# Minibinder mutations against a Vibrio DUF3293 domain-containing protein

The target is a DUF3293 domain-containing protein from Vibrio.

Target sequence: MVIEQTLWDAYKAIFFFVDKKLSFSQFCVITAWNPNSIRCSVHKNKSANKALENDLLQYRYESILAGSRDKMWTEESYAVVLSRLDSTKLAKKYRQNAIYYVQNDRIYLIPCVDCGRAEIQIGRFSQRVIDLRYGKK

Starting binder sequence: EEFSFPGFFGYFILIYRFLASRNKEFKKLVKNAKDKKQKKKVYLLMIDALEKKPEEIKEYLIKNEGMSESDADENIKDTMEFAKKMRKRLQ

Predicted complex (target, then binder):
Amino acid sequence: MVIEQTLWDAYKAIFFFVDKKLSFSQFCVITAWNPNSIRCSVHKNKSANKALENDLLQYRYESILAGSRDKMWTEESYAVVLSRLDSTKLAKKYRQNAIYYVQNDRIYLIPCVDCGRAEIQIGRFSQRVIDLRYGKK
Amino acid sequence: EEFSFPGFFGYFILIYRFLASRNKEFKKLVKNAKDKKQKKKVYLLMIDALEKKPEEIKEYLIKNEGMSESDADENIKDTMEFAKKMRKRLQ
């Protein structure tokens, strides 16, 4: 599987948008939107996320939006208290090329396909999270 | 700190693949694009290709990416609308 460098660079520039502070500090960020990073209709993406949410019912999770800083590209996502291994297994089920894992305020970008790319640390969650409550109006 | 244009690539990955499969020089240009100005040029070339060759891109999406005709039509329509907004932003 090939992940183009420009796509990987987009993954590294991620921002997260919340409407309240998350109640946990170690979690993955996962979505079922846009399998294989190919944009799908909102209807298909919302349906895929309903299936993902059913898989999450036994865990602590909260809704989160992931995307570019300017929100030109966003995906409705979940922040989920899961192990790294379980997070990767779940991402593969929904054909996601990569996930984010947050631990000790650091964000790790983890490939979920055999693409020759290694997991990398891409920055701090506290510097990549935007609280939408203060930007509304 | 400056950020790359990640929002563009989410919409244009398929246009990139169309061009790269047909043009080794474009693939090389993308590989060698390192600064913001060079990356902006790459995105503008993808926008130009979409505007000039939408029917060829639709055929590529169906044949090579396995899209249904309706999904390909929707993708191209949405990408065209987005490209208009982004061309203004990149100018």

All structures, and every gain, loss or lack of change described here, are computed rather than measured.

## 1. Binder position 75

The binder mutation N75→H is predicted to be tolerated, with little net effect. In helix 5, N75 only grazes target R39, whereas histidine forms a hydrogen bond to its backbone. Binder M86 meanwhile loses contact with target M72, which may offset the new bond. The starting design is kept.

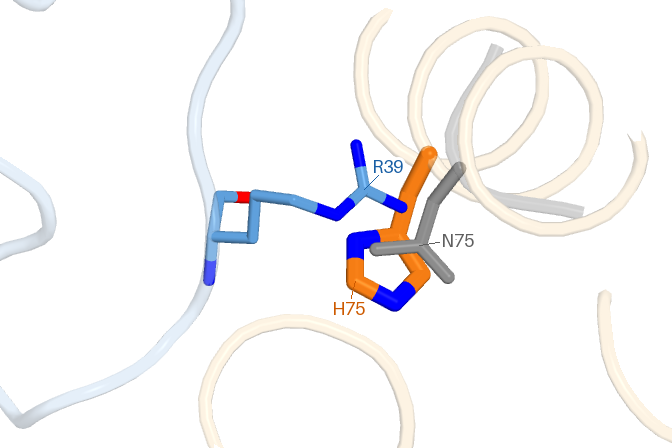
N75→H beside target R39, with the old side chain in gray, the new one in orange and target residues in blue, as in all close-ups. Throughout, dashed lines are the polar contacts of just the one model drawn; the text follows the consensus of the predictions, so the two can differ.

## 2. Binder positions 16, 74 and 75

Together, Y16→K, E74→Q and N75→S are predicted to be severely damaging. Y16, in helix 1, originally rests against target E4, while the two helix 5 residues make only marginal contacts around target R39 and S41. The variant has no reliable pose, so removal of the aromatic ring is only a candidate cause.

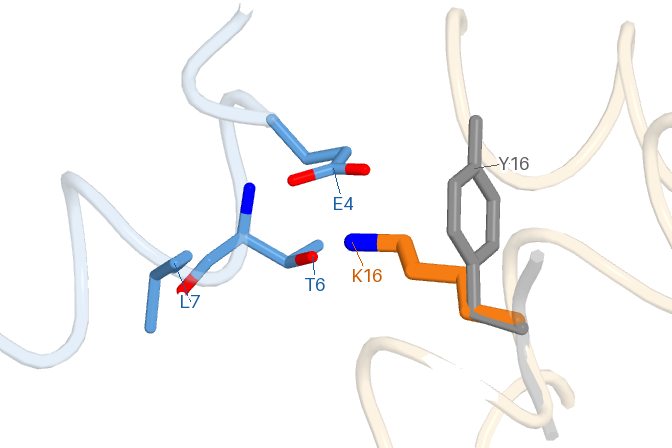
Y16→K with target E4, T6 and L7, the variant overlaid on the earlier design's pose.

## 3. Binder positions 11, 71 and 75

The combination of Y11→I, D71→N and N75→L is predicted to be damaging. It replaces a helix 1 ring lying against target R39, neutralizes the helix 5 charge paired with target K44, and makes position 75 nonpolar. The new contacts are uncertain, and these effects cannot be separated.

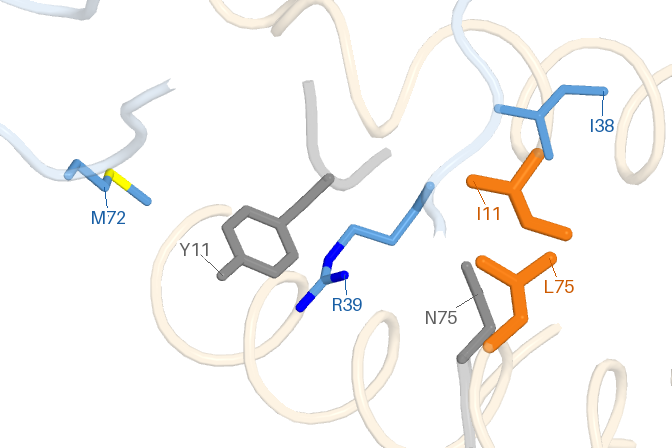
N75→L and Y11→I with target I38, R39 and M72.

## 4. Binder position 78

D78→S is predicted to be tolerated, bringing no clear gain. Serine trades the helix 5 aspartate's salt bridge with target R39 for a hydrogen bond. Binder T79 also bonds to that arginine, and binder F8 gains contact with target M72 as binder M86 loses it. Neutral polar groups apparently compensate for the charge. The starting design remains the best design so far.

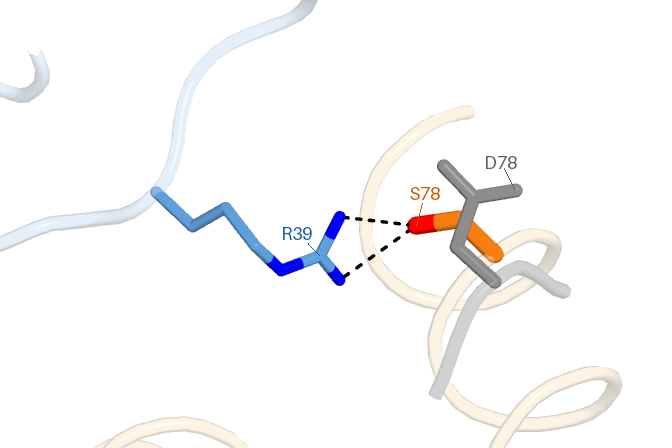
D78→S beside target R39.

## 5. Binder positions 3, 9 and 17

Introducing F3→I, F9→L and R17→T is predicted to be damaging. Loop residue F3 has no persistent target contact, but in helix 1, F9 lies against target T6 and L7, and R17 pairs with target E4. A smaller hydrophobe and a lost charge could both matter, although the variant cannot be placed with confidence.

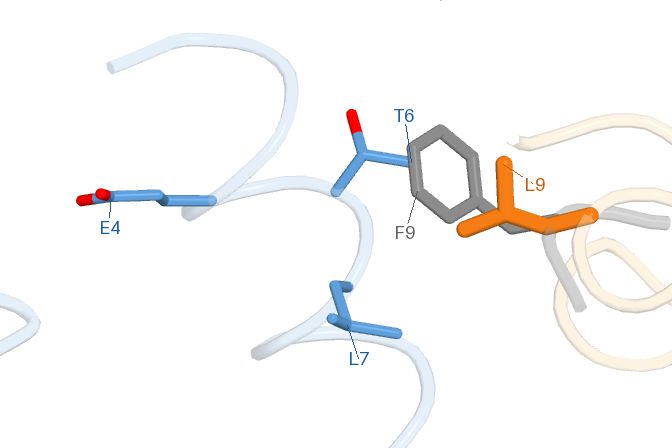
F9→L with target E4, T6 and L7.

## 6. Binder positions 10, 13 and 67

G10→P, I13→M and M67→E are jointly predicted to be advantageous. In helix 1, glycine hardly reaches target W73, whereas proline contacts target L7, A10 and W73. Methionine 13 retains the contact with target E4 and adds L7. Loop position 67 stays peripheral, shifting from target I38 toward C40 and K44.

Binder R17 and E65 gain contact with target I38 as binder L14 loses it. Fuller nonpolar packing plausibly explains the gain, though no mutation is isolated. All three are carried forward.

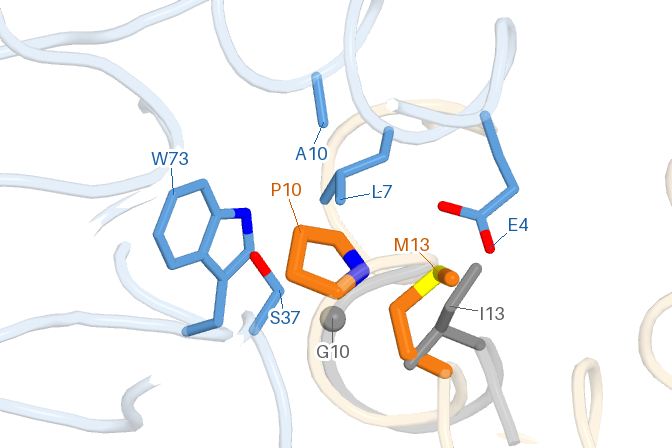
I13→M and G10→P with target E4, L7, A10, S37 and W73.

## 7. Binder positions 7, 13 and 67

Against the new best design so far, G7→P, M13→R and E67→P are predicted to be damaging. Arginine puts a charge where methionine meets target E4 and the nonpolar L7. The prolines replace residues with little target contact but could strain helix 1 and the loop. Without a dependable pose, both explanations are tentative.

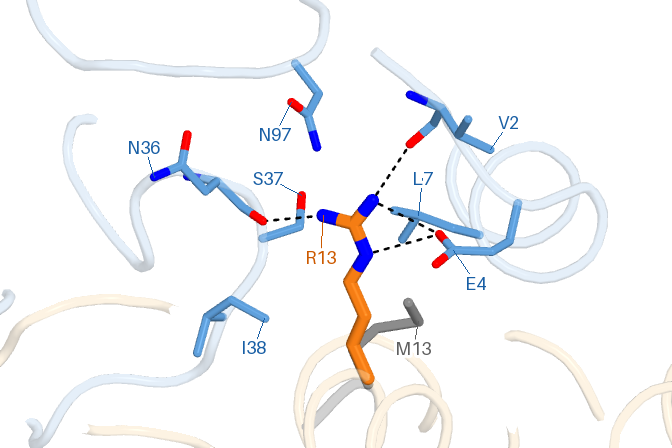
M13→R with target V2, E4, L7, N36, S37, I38 and N97.

## 8. Binder position 11

On its own, Y11→R is predicted to be damaging. Tyrosine lies against target R39 and W73. Arginine keeps the tryptophan contact and adds a hydrogen bond to the backbone of target M72, but brings its positive charge close to target R39. Repulsion probably outweighs the added bond.

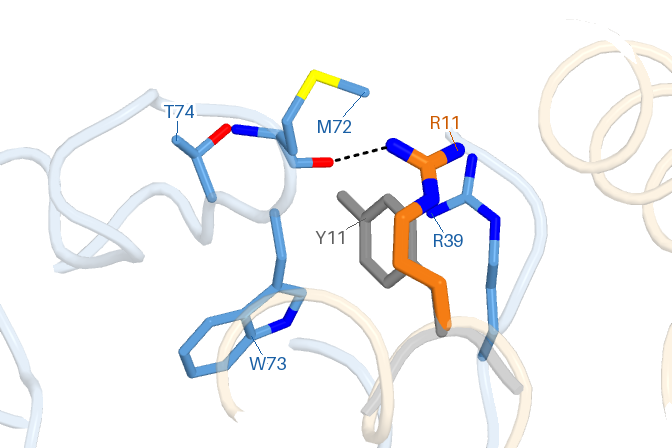
Y11→R with target R39, M72, W73 and T74.

## 9. Binder positions 8, 9 and 11

F8→L, F9→P and Y11→D are predicted to be highly damaging as a set. They remove three helix 1 rings, which contact target M72, T6 and the R39/W73 pair, respectively, and insert a proline that may distort the helix. No trustworthy pose shows whether the aspartate could pair with target R39.

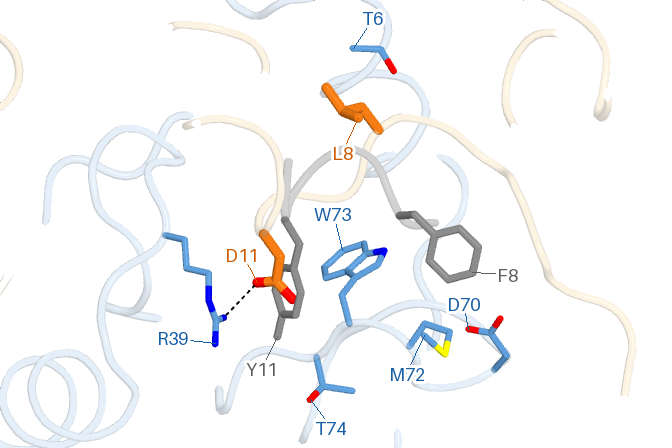
Y11→D and F8→L with target T6, R39, D70, M72, W73 and T74.

## 10. Binder positions 14, 16 and 74

The variant carrying L14→K, Y16→P and E74→Q is predicted to be severely damaging. Beforehand, L14 skims target I38, Y16 meets target E4, and E74 rests against target S41. The new arrangement is unresolved, but proline both removes the ring and eliminates a backbone hydrogen-bond donor in helix 1.

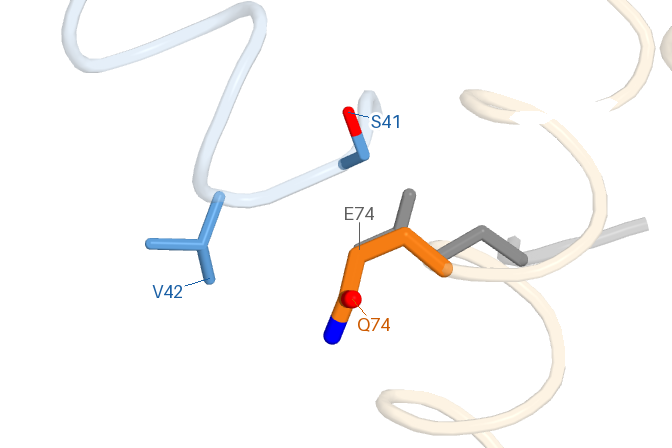
E74→Q with target S41 and V42.

## 11. Binder positions 5, 7 and 75

Combining F5→Q, G7→K and N75→Q is predicted to be strongly damaging. In the best design so far, F5 contacts target T6, G7 sits near target S68 and W73, and N75 bonds to the backbone of target R39. Lost aromatic packing, crowding at the glycine or an overlong amide could each contribute, but the modelled complex is too uncertain to distinguish them.

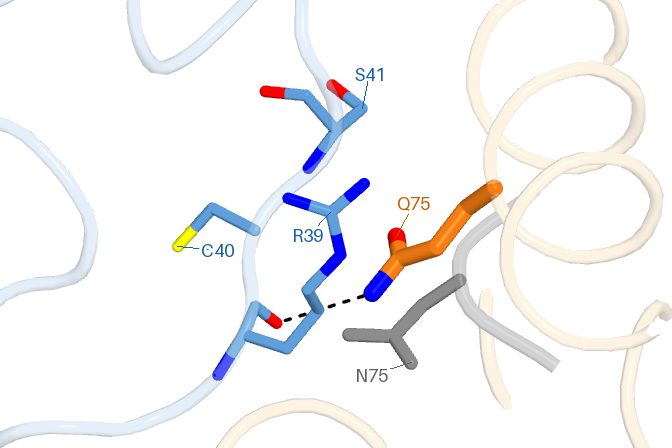
N75→Q with target R39, C40 and S41.

## 12. Binder position 10

The single mutation P10→M is predicted to be advantageous. Methionine preserves the proline's contacts with target L7, A10 and W73 and extends to target Y11. Its long, flexible side chain probably fills this hydrophobic patch more completely, and it also suits a helix better.

Elsewhere, binder L14 regains target I38 and binder E65 bonds to target N36, while the salt bridge between binder R89 and target D70 disappears. M10 is carried forward.

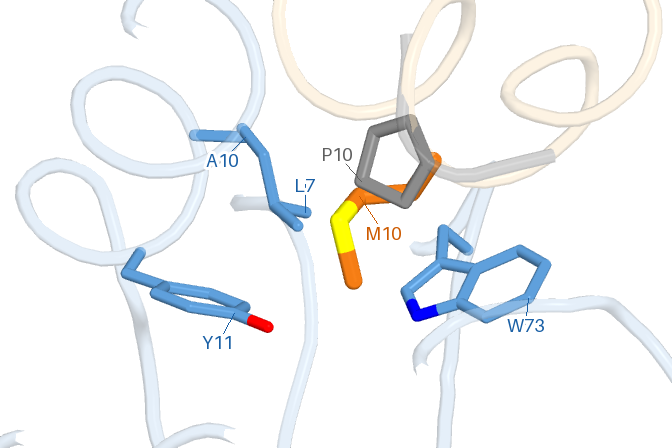
P10→M with target L7, A10, Y11 and W73.

## 13. Binder positions 74, 79 and 82

In helix 5, E74→I, T79→E and F82→Q are together predicted to be damaging. Position 74 stays at the fringe of target S41, and position 79 exchanges a hydrogen bond to target R39 for a salt bridge. Glutamine 82 largely gives up the ring's contact with target M72, and binder Y11 loses target W73. The new charge pair may not repay the lost packing.

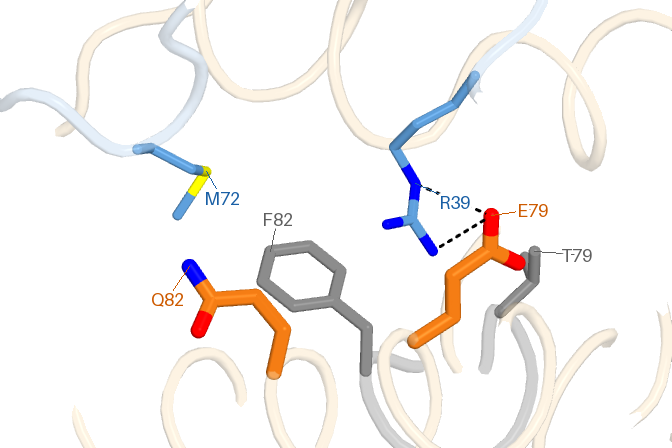
T79→E and F82→Q with target R39 and M72.

## 14. Binder positions 11, 47 and 78

Y11→Q, I47→L and D78→E are predicted to be advantageous in combination. Glutamine keeps the tyrosine's contact with target W73 and forms hydrogen bonds to target R39 and the backbone of target M72. It thus makes the backbone bond seen with arginine in round 8, without the positive charge.

D78 by now scarcely meets target R39, while the longer glutamate reaches target S41 and bonds to the backbone of target V42. Position 47, in helix 3, has no lasting target contact in either form. The new hydrogen bonds are a plausible cause, with individual shares unknown. All three mutations are carried forward.

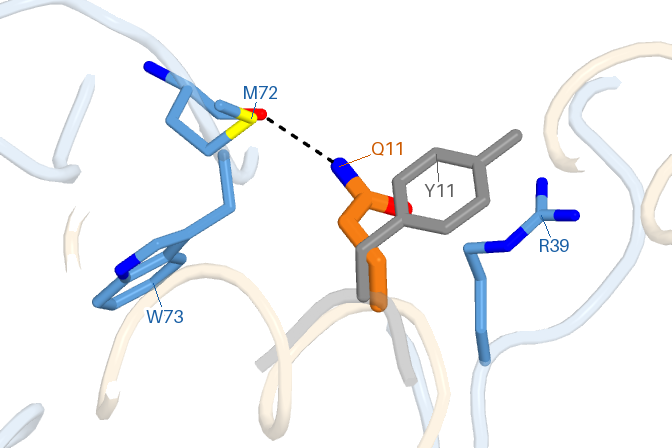
Y11→Q with target R39, M72 and W73.

## 15. Binder positions 5, 14 and 89

Taken together, F5→H, L14→P and R89→I are predicted to be very damaging. F5 and L14 lie against target T6 and I38, respectively, while R89 in helix 5 only brushes target M72. No credible pose emerges. A more polar ring and a proline inside helix 1 could both disturb the packing.

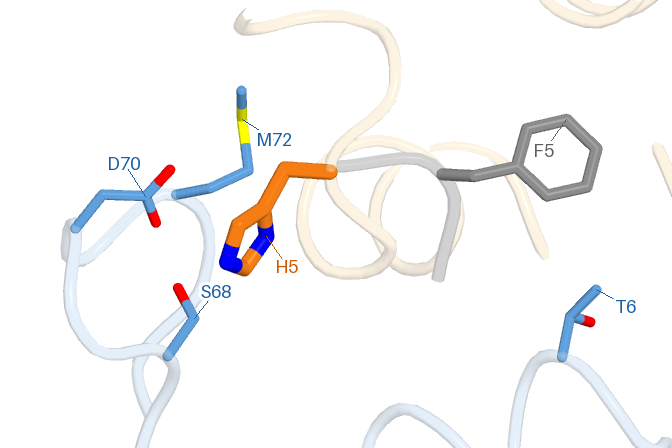
F5→H with target T6, S68, D70 and M72, the variant overlaid on the earlier design's pose.

## 16. Binder position 75

Applied to the best design so far, N75→H is predicted to be severely damaging, unlike in round 1. Asparagine now bonds to the backbone of target R39 already, so histidine merely reproduces that bond. Binder E78 gains a salt bridge with that arginine, but binder Q11 loses its bond to it, and binder F5 and M13 lose target T6 and E4, respectively. The bulkier ring may unsettle the revised interface, so tolerance appears to depend on the surrounding residues.

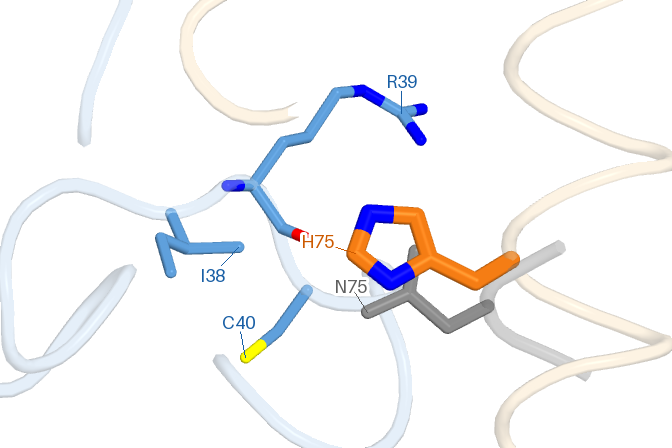
N75→H with target I38, R39 and C40.

## 17. Binder position 16

Alone, Y16→K is predicted to be strongly damaging. Tyrosine rests against target E4, whereas lysine only grazes target E4 and T6 and forms no salt bridge. Binder N75 and E78 gain interactions with target R39, but binder F5, P6 and Q11 each lose one with the target. The ring seems to help seat helix 1, and its removal may also have contributed in rounds 2 and 10.

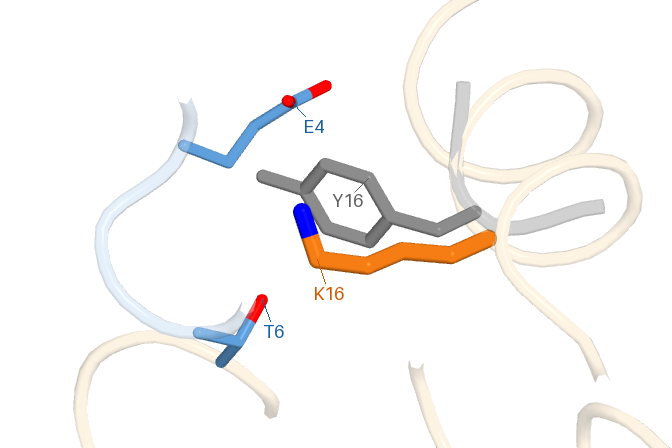
Y16→K with target E4 and T6.

## 18. Binder positions 11, 67 and 75

The set Q11→N, E67→H and N75→D is predicted to be damaging. Asparagine 11 keeps both hydrogen bonds but, being shorter, misses target W73. Histidine 67 forfeits the salt bridge that glutamate now makes with target K44. Position 75 switches its backbone partner from target R39 to S41. Any of these changes could contribute.

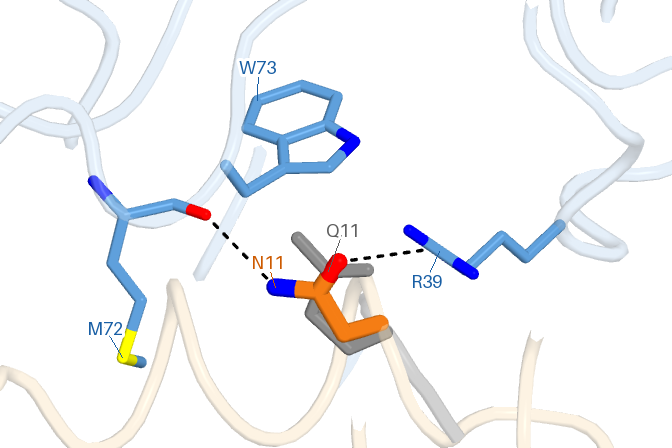
Q11→N with target R39, M72 and W73.

## 19. Binder positions 5, 9 and 71

Jointly, F5→Y, F9→W and D71→I are predicted to be highly damaging. Tyrosine loses the phenylalanine's contact with target T6, while tryptophan maintains the one at position 9. Isoleucine cannot preserve the salt bridge to target K44, and binder M13 loses target I38. Both the larger rings and the missing charge are possible causes.

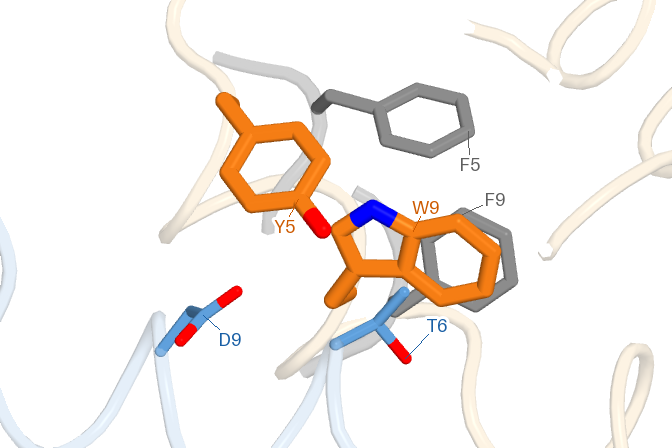
F9→W and F5→Y with target T6 and D9.

## Final design

The best design overall comes from round 14. It carries G10→M, Y11→Q, I13→M, I47→L, M67→E and D78→E, has a confidently modelled interface, and is predicted to be far better than the starting design.

Final binder sequence: EEFSFPGFFMQFMLIYRFLASRNKEFKKLVKNAKDKKQKKKVYLLMLDALEKKPEEIKEYLIKNEGESESDADENIKETMEFAKKMRKRLQ

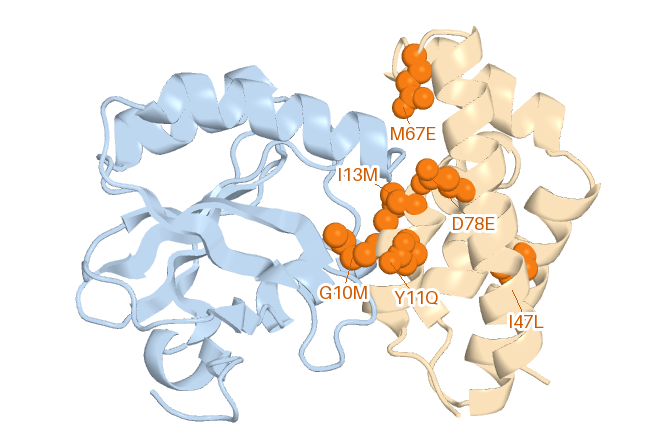
The final complex, with the target in pale blue, the binder in pale orange and side chains that differ from the start as orange spheres.

## What the predictions favor

The predictions favor a largely hydrophobic face on binder helix 1. Methionine at position 10 fits against target A10, Y11 and W73, while binder M13 and L14 cover target I38, with M13 also reaching target E4 and L7. Binder F5 and F9 meet target T6, and binder Y16 and R17 engage target E4 through packing and a salt bridge, respectively. Position 11 appears to suit a neutral polar side chain long enough to bond with target R39 and the M72 backbone while touching target W73.

Helix 5 and the preceding loop supply mostly polar contacts. The favored design places acidic residues at binder positions 67 and 71 opposite target K44, asparagine at 75 and threonine at 79 beside target R39, and glutamate at 78 against the target V42 backbone.

The single mutations argue against arginine at position 11, lysine at 16 and, in the final interface, histidine at 75. The combined mutations suggest, less firmly, avoiding new prolines at 9, 14 or 16, replacement of F5 or F9, and removal of the charges facing target K44. An added salt bridge does not by itself ensure a predicted gain, particularly when helix 1 loses contacts.